# Editing a nanobody against PTS fructose transporter subunit IIA

The target is PTS fructose transporter subunit IIA from Coriobacteriales.

Target sequence: MRYLVMVSHGTLAPGLHSVLKMLGNDAPNILSTSLVDGMGADEYVENVKAMLAPVTADDEVVLLGDILGGSPLTNAMNTLAEKGLLAHTIAFGGMNLPMAMTAMMGLATMDLDSLRQMMLQEGKNGMSELVVPTDDADDEDDDI

Starting nanobody, numbered sequentially rather than by an antibody scheme: EVQLVESGGGLVQAGGSLRLSCVASGITDGLKIMAWYRQPPGNERDWVATIGIERALYADSVKGRFTVSRDNAKNTLYLQMNSLEPEDTATYYCWDNKYDIWGQGTLVTVSS

Modelled complex:
Amino acid sequence: MRYLVMVSHGTLAPGLHSVLKMLGNDAPNILSTSLVDGMGADEYVENVKAMLAPVTADDEVVLLGDILGGSPLTNAMNTLAEKGLLAHTIAFGGMNLPMAMTAMMGLATMDLDSLRQMMLQEGKNGMSELVVPTDDADDEDDDI
Amino acid sequence: EVQLVESGGGLVQAGGSLRLSCVASGITDGLKIMAWYRQPPGNERDWVATIGIERALYADSVKGRFTVSRDNAKNTLYLQMNSLEPEDTATYYCWDNKYDIWGQGTLVTVSS
Repeated sequence: MRYLVMVSHGTLAPGLHSVLKMLGNDAPNILSTSLVDGMGADEYVENVKAMLAPVTADDEVVLLGDILGGSPLTNAMNTLAEKGLLAHTIAFGGMNLPMAMTAMMGLATMDLDSLRQMMLQEGKNGMSELVVPTDDADDEDDDI
Repeated sequence: EVQLVESGGGLVQAGGSLRLSCVASGITDGLKIMAWYRQPPGNERDWVATIGIERALYADSVKGRFTVSRDNAKNTLYLQMNSLEPEDTATYYCWDNKYDIWGQGTLVTVSS
């Protein structure tokens, strides 16, 4: 089975997860947890272990974190390494909704190498400035 | 009780077009993530396209030629296939991600 796992400081990961439930389904292989304010590292790691308990060495994992090199992502990677899953995991920092949506849509259908490339492409392309066209091509002001 | 029924397959000449339909019955919460797969004769089932709420994903082999779409009022998924080639010959299946169910398939034969 392939899992999508989202981790973050604060409620960012549960927030993205809530949108995925709205736009997809509440699938048991889509998981999230958080390092929230006031939570110690040991409690967070125990929560990650509990969340990943059903994941076995034959499974595959797509892991998203808020900050590459941040403790939520780093500790989730350490837990996956302890479970022997490092070779079956692709992991990312800087997660956003276009990236997470792409992961969810391709989770059952794409090989991991293709999914990695698509997620990075869609995540980056989803960061675009909304440009409102200006009406400066002609002075239509009849006030002259 | 959830069922998927494909239709629209048939024999078509290379360069031609077909539109496949997949009618979903028993789904009360609307269509969300659905996909088309195909199984060429004597081969494994291959992913073709996936449609979500806002976007579609395509296999490289069909990108630019195939378009997936849906009509939520009719609970129907479509696959528009253009510029068909003999290697597109396969049984085409629709799949629903939430219920993990398949249709029975519809055969597409592309002749040269």

All structures and changes in binding described here are computed predictions, not laboratory measurements.

## Trial 1: N97R

N97R, in the binder's CDR3, leaves predicted affinity about the same. N97 hydrogen-bonds to target N25, whereas the longer arginine lies against target G24 and M104 and holds N25 through a backbone hydrogen bond. The pose shifts: binder K32 trades target G24 for L23, binder I33 loses target M104, and binder L57 and K98 reach target M110 and M22, respectively. These gains and losses may cancel. The starting design remains the incumbent.

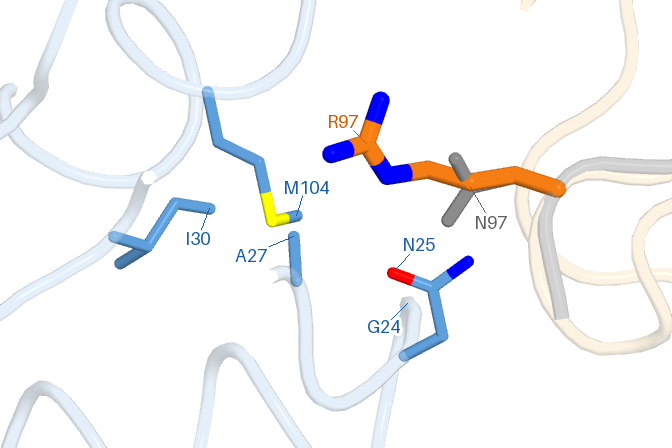
N97R near target G24, N25, A27, I30 and M104, with the old binder overlaid on the new pose (old side chain gray, new orange, target residues blue). In every panel, a dashed line is a polar contact in that particular model; only those that persist from model to model count as bonds in the text.

## Trial 2: L57V

With L57V in CDR2, the design falls far behind in the prediction. Leucine rests against target M105 and M118, both in helices, but the valine variant cannot be placed reliably. Valine is also hydrophobic, so the likely problem is that its shorter, beta-branched side chain cannot reach these methionines.

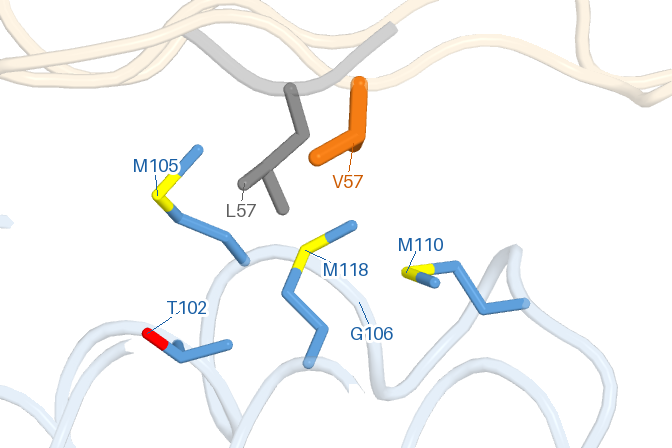
L57V beside target T102, M105, G106, M110 and M118.

## Trial 3: L57D

L57D, at the same position, underperforms badly in silico. No dependable binding arrangement emerges to replace leucine's fit against target M105 and M118. Aspartate is short and charged, and shedding its water to sit among methionines is probably costly. L57 stays.

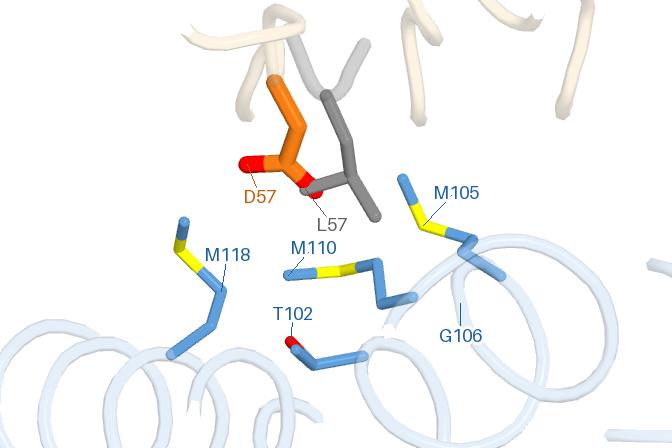
L57D with target T102, M105, G106, M110 and M118.

## Trial 4: K32N

Predicted affinity is lower after K32N, in CDR1. Lysine lies along target G24 and hydrogen-bonds to the backbone of target M22 and G24, where a helix gives way to a loop. The variant's placement is uncertain. Asparagine can donate hydrogen bonds too, but it lacks lysine's length and charge, either of which may matter.

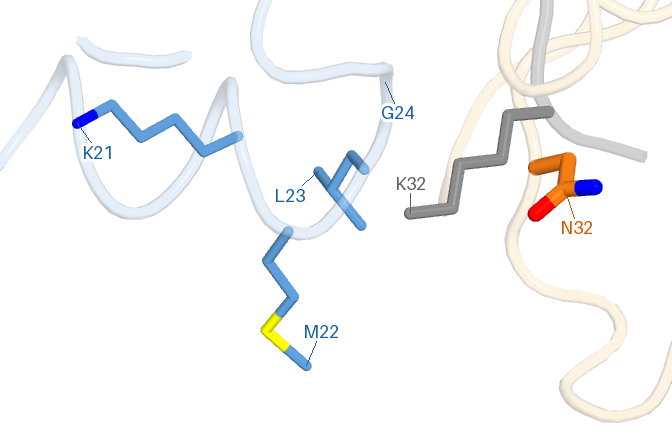
K32N next to target K21, M22, L23 and G24.

## Trial 5: K32I

K32I puts the design far behind the incumbent in the prediction, with no trustworthy pose. Isoleucine's side chain has no hydrogen-bond donor, so it cannot reproduce lysine's bonds to the target backbone at M22 and G24. Nonpolar bulk alone appears to be a poor substitute.

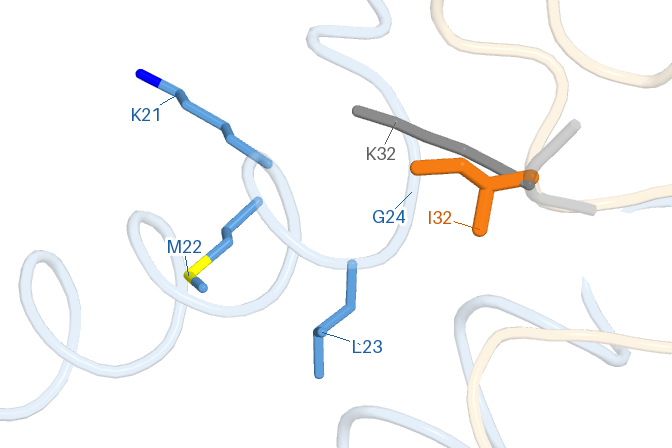
K32I, overlaid on the earlier design's pose, near target K21, M22, L23 and G24.

## Trial 6: K32T

The K32T variant has much lower predicted affinity, and its position on the target is unresolved. Threonine offers a hydroxyl, but holds it close to the main chain, probably too far from target M22 and G24. Together with asparagine, it suggests that polarity is not enough. The incumbent keeps K32.

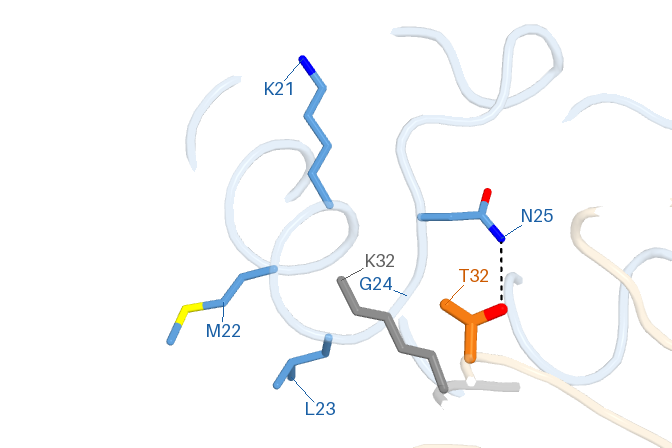
K32T alongside target K21, M22, L23, G24 and N25.

## Trial 7: G30N

G30N, also in CDR1, outperforms the incumbent in silico. Neither glycine nor asparagine makes a consistent contact with the target, although nearby binder K32 now also leans on target L23. Replacing a flexible glycine may steady the loop, but the contacts do not establish this. The G30N design becomes the incumbent.

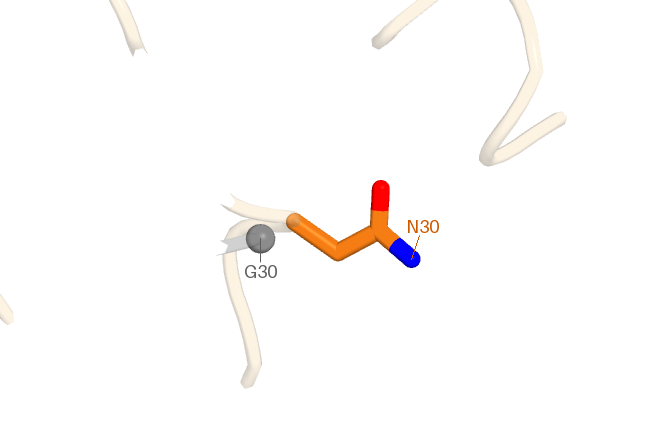
G30N, with no target residue close enough to be drawn.

## Trial 8: I53L

In CDR2, I53L comes out about level in the prediction. Both isomers make hydrophobic contact with target L23, which suggests that this spot tolerates a change in where the side chain branches. The edit is not carried forward.

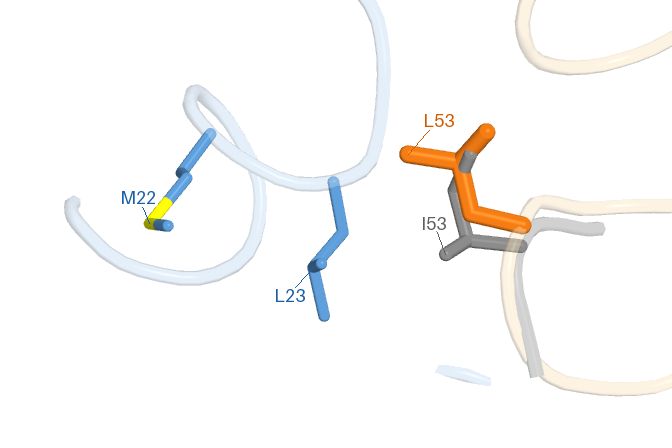
I53L facing target M22 and L23.

## Trial 9: G52D

G52D, one residue earlier in CDR2, sharply lowers predicted affinity. Glycine only grazes target M105, and the aspartate variant finds no convincing fit. The edit probably pushes both bulk and negative charge toward a nonpolar surface, so G52 stays.

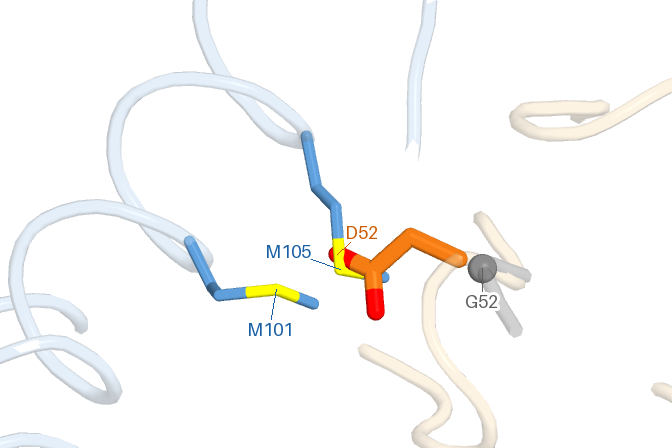
G52D, overlaid on the earlier design's pose, near target M101 and M105.

## Trial 10: N97I

Back in CDR3, N97I underperforms in silico. In this incumbent N97 just brushes target N25, while isoleucine makes a backbone hydrogen bond to it. The pose shifts, and binder R55 settles against target E122, but binder K32 loses its bonds to the target backbone at M22 and G24 and its packing against G24. That disruption may outweigh the gains.

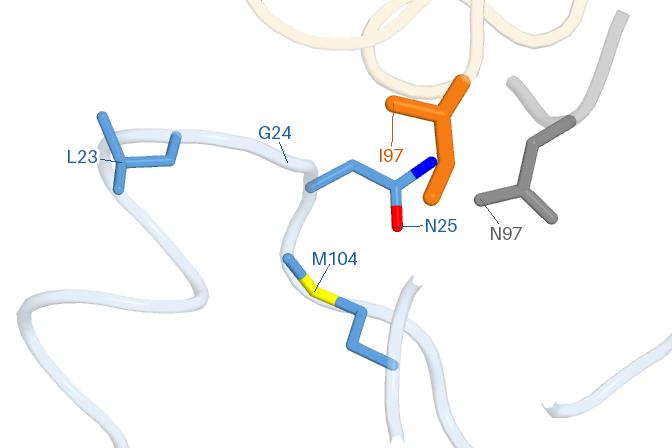
N97I among target L23, G24, N25 and M104.

## Trial 11: I33W

With I33W in CDR1, the design comes out far behind in the prediction. Isoleucine nestles against target M104 and M105, whereas the tryptophan variant has no reliable placement. Its broad, rigid ring is plausibly too large for the space beside this target helix.

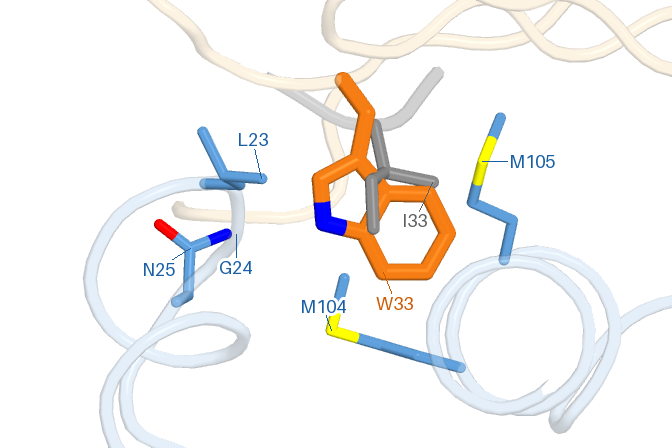
I33W with target L23, G24, N25, M104 and M105.

## Trial 12: I33V

Predicted affinity drops with the smaller substitution I33V. Valine, one carbon short of isoleucine, still touches target M105 but no longer reaches M104. Read alongside the tryptophan result, this points to a site with a narrow size preference. The incumbent retains I33.

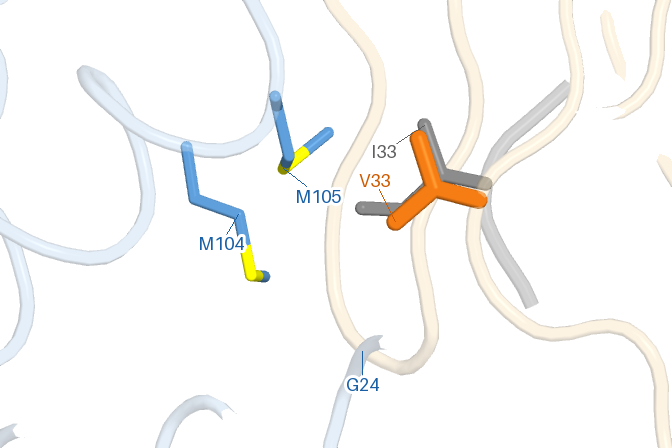
I33V beside target G24, M104 and M105.

## Trial 13: N97E

N97E, in CDR3, comes out ahead in the prediction. Glutamate turns asparagine's marginal contact with target N25 into a hydrogen bond, although binder K32 gives up its contact with target L23. A longer side chain ending in a strong hydrogen-bond acceptor may meet this target loop more comfortably. The new incumbent carries G30N and N97E.

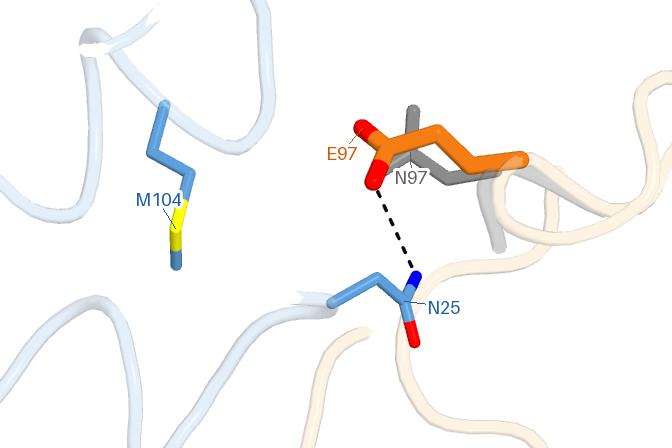
N97E near target N25 and M104.

## Trial 14: G52A

G52A makes no clear difference to predicted affinity. The added methyl group in CDR2 rests on target M105, which glycine hardly reaches, and binder I33 picks up target G24. The contacts do not explain why this brings no benefit. Position 52 seems to accept a small nonpolar group far more readily than aspartate, but glycine stays.

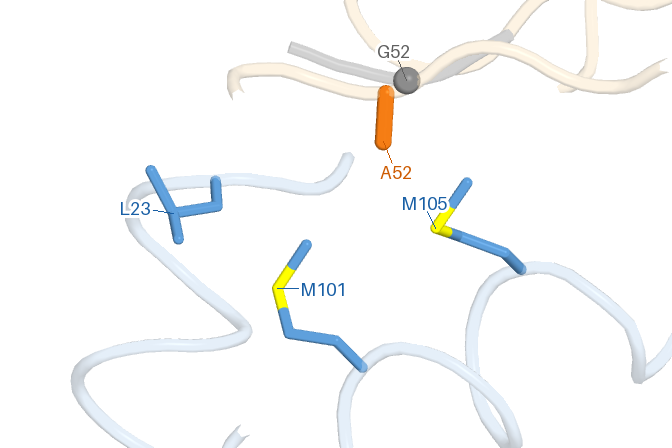
G52A with target L23, M101 and M105.

## Trial 15: K32N

K32N, now made alongside G30N and N97E, underperforms heavily in silico. The incumbent's lysine still bonds to the target backbone at M22 and G24, and the asparagine variant again cannot be positioned with any certainty. The accepted edits apparently do not make this lysine dispensable.

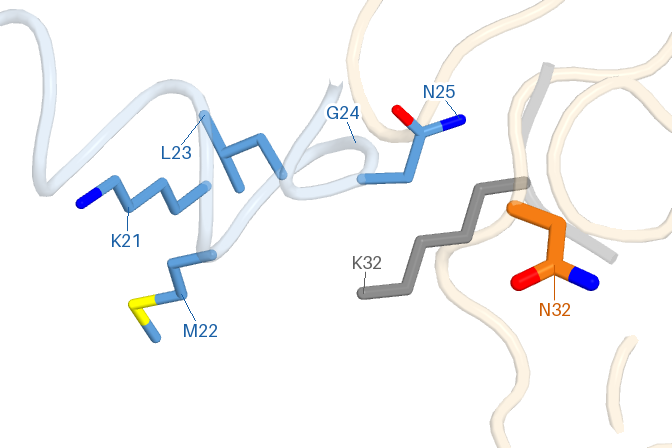
K32N beside target K21, M22, L23, G24 and N25.

## Trial 16: R55M

Predicted affinity is higher with R55M, in CDR2. Arginine lies against target M105 and forms a salt bridge with target E122. Methionine gives up the salt bridge, yet touches both residues and also reaches target M101. Salt bridges often yield little once the cost of removing water is paid, so a flexible nonpolar chain may suit this methionine-rich patch better. R55M joins the incumbent.

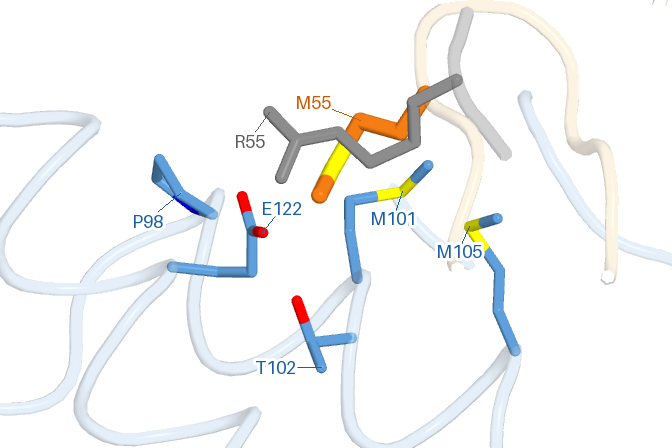
R55M among target P98, M101, T102, M105 and E122.

## Trial 17: L57Y

L57Y, in CDR2, lands far behind the incumbent in the prediction. Tyrosine keeps leucine's contacts with target T102, M105, M118 and E122, and even adds a hydrogen bond to T102. The losses lie elsewhere: binder Y37, T50 and M55 part from target T109, M105 and E122, respectively. The larger ring may prop the surfaces apart, and the edit is dropped.

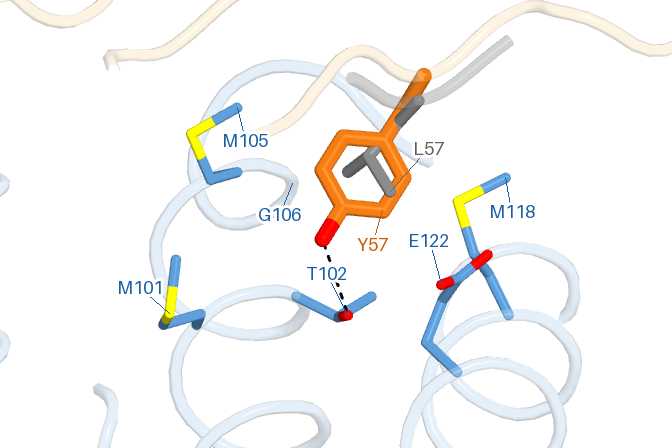
L57Y surrounded by target M101, T102, M105, G106, M118 and E122.

## The design with G30N, R55M and N97E

The best design overall carries G30N, R55M and N97E. It far outperforms the starting nanobody in silico, and its interface is predicted with confidence.

Final sequence: EVQLVESGGGLVQAGGSLRLSCVASGITDNLKIMAWYRQPPGNERDWVATIGIEMALYADSVKGRFTVSRDNAKNTLYLQMNSLEPEDTATYYCWDEKYDIWGQGTLVTVSS

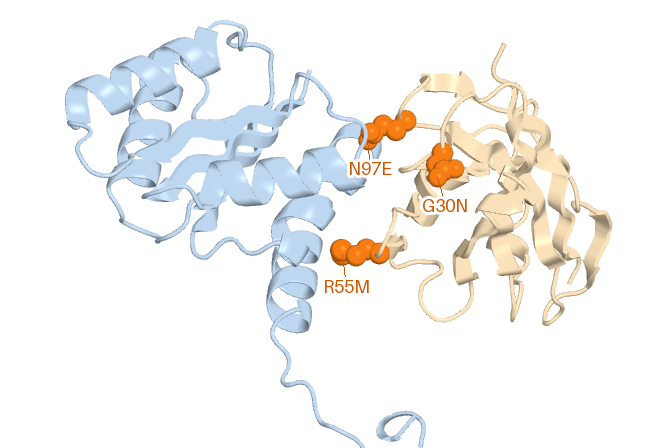
The final complex, with the target pale blue, the binder pale orange, and the side chains from G30N, R55M and N97E as orange spheres.

## What this target wants from a binder

The predictions favor medium-sized hydrophobic side chains against the target's methionine-rich helices. Binder I33 meets target M104, binder M55 covers target M101, M105 and E122, and binder L57 spans target T102, M105, M118 and E122. Either isoleucine or leucine serves at binder position 53, against target L23. Binder Y37, W47, T50 and W95 extend the interface across target M105, A108, T109, M110 and M118, though no trial tests them.

Around the target's M22 to N25 stretch, the predictions favor long, charged side chains that form hydrogen bonds: binder K32 for the backbone of M22 and G24, and binder E97 for N25. They also prefer asparagine to glycine at binder position 30, apparently for an indirect reason.

The binder edits they disfavor are shorter, uncharged replacements for K32, aspartate at 52 or 57, isoleucine at 97, and either valine or a large aromatic ring at 33 or 57. An added contact does not guarantee higher predicted affinity, especially when neighboring residues lose theirs.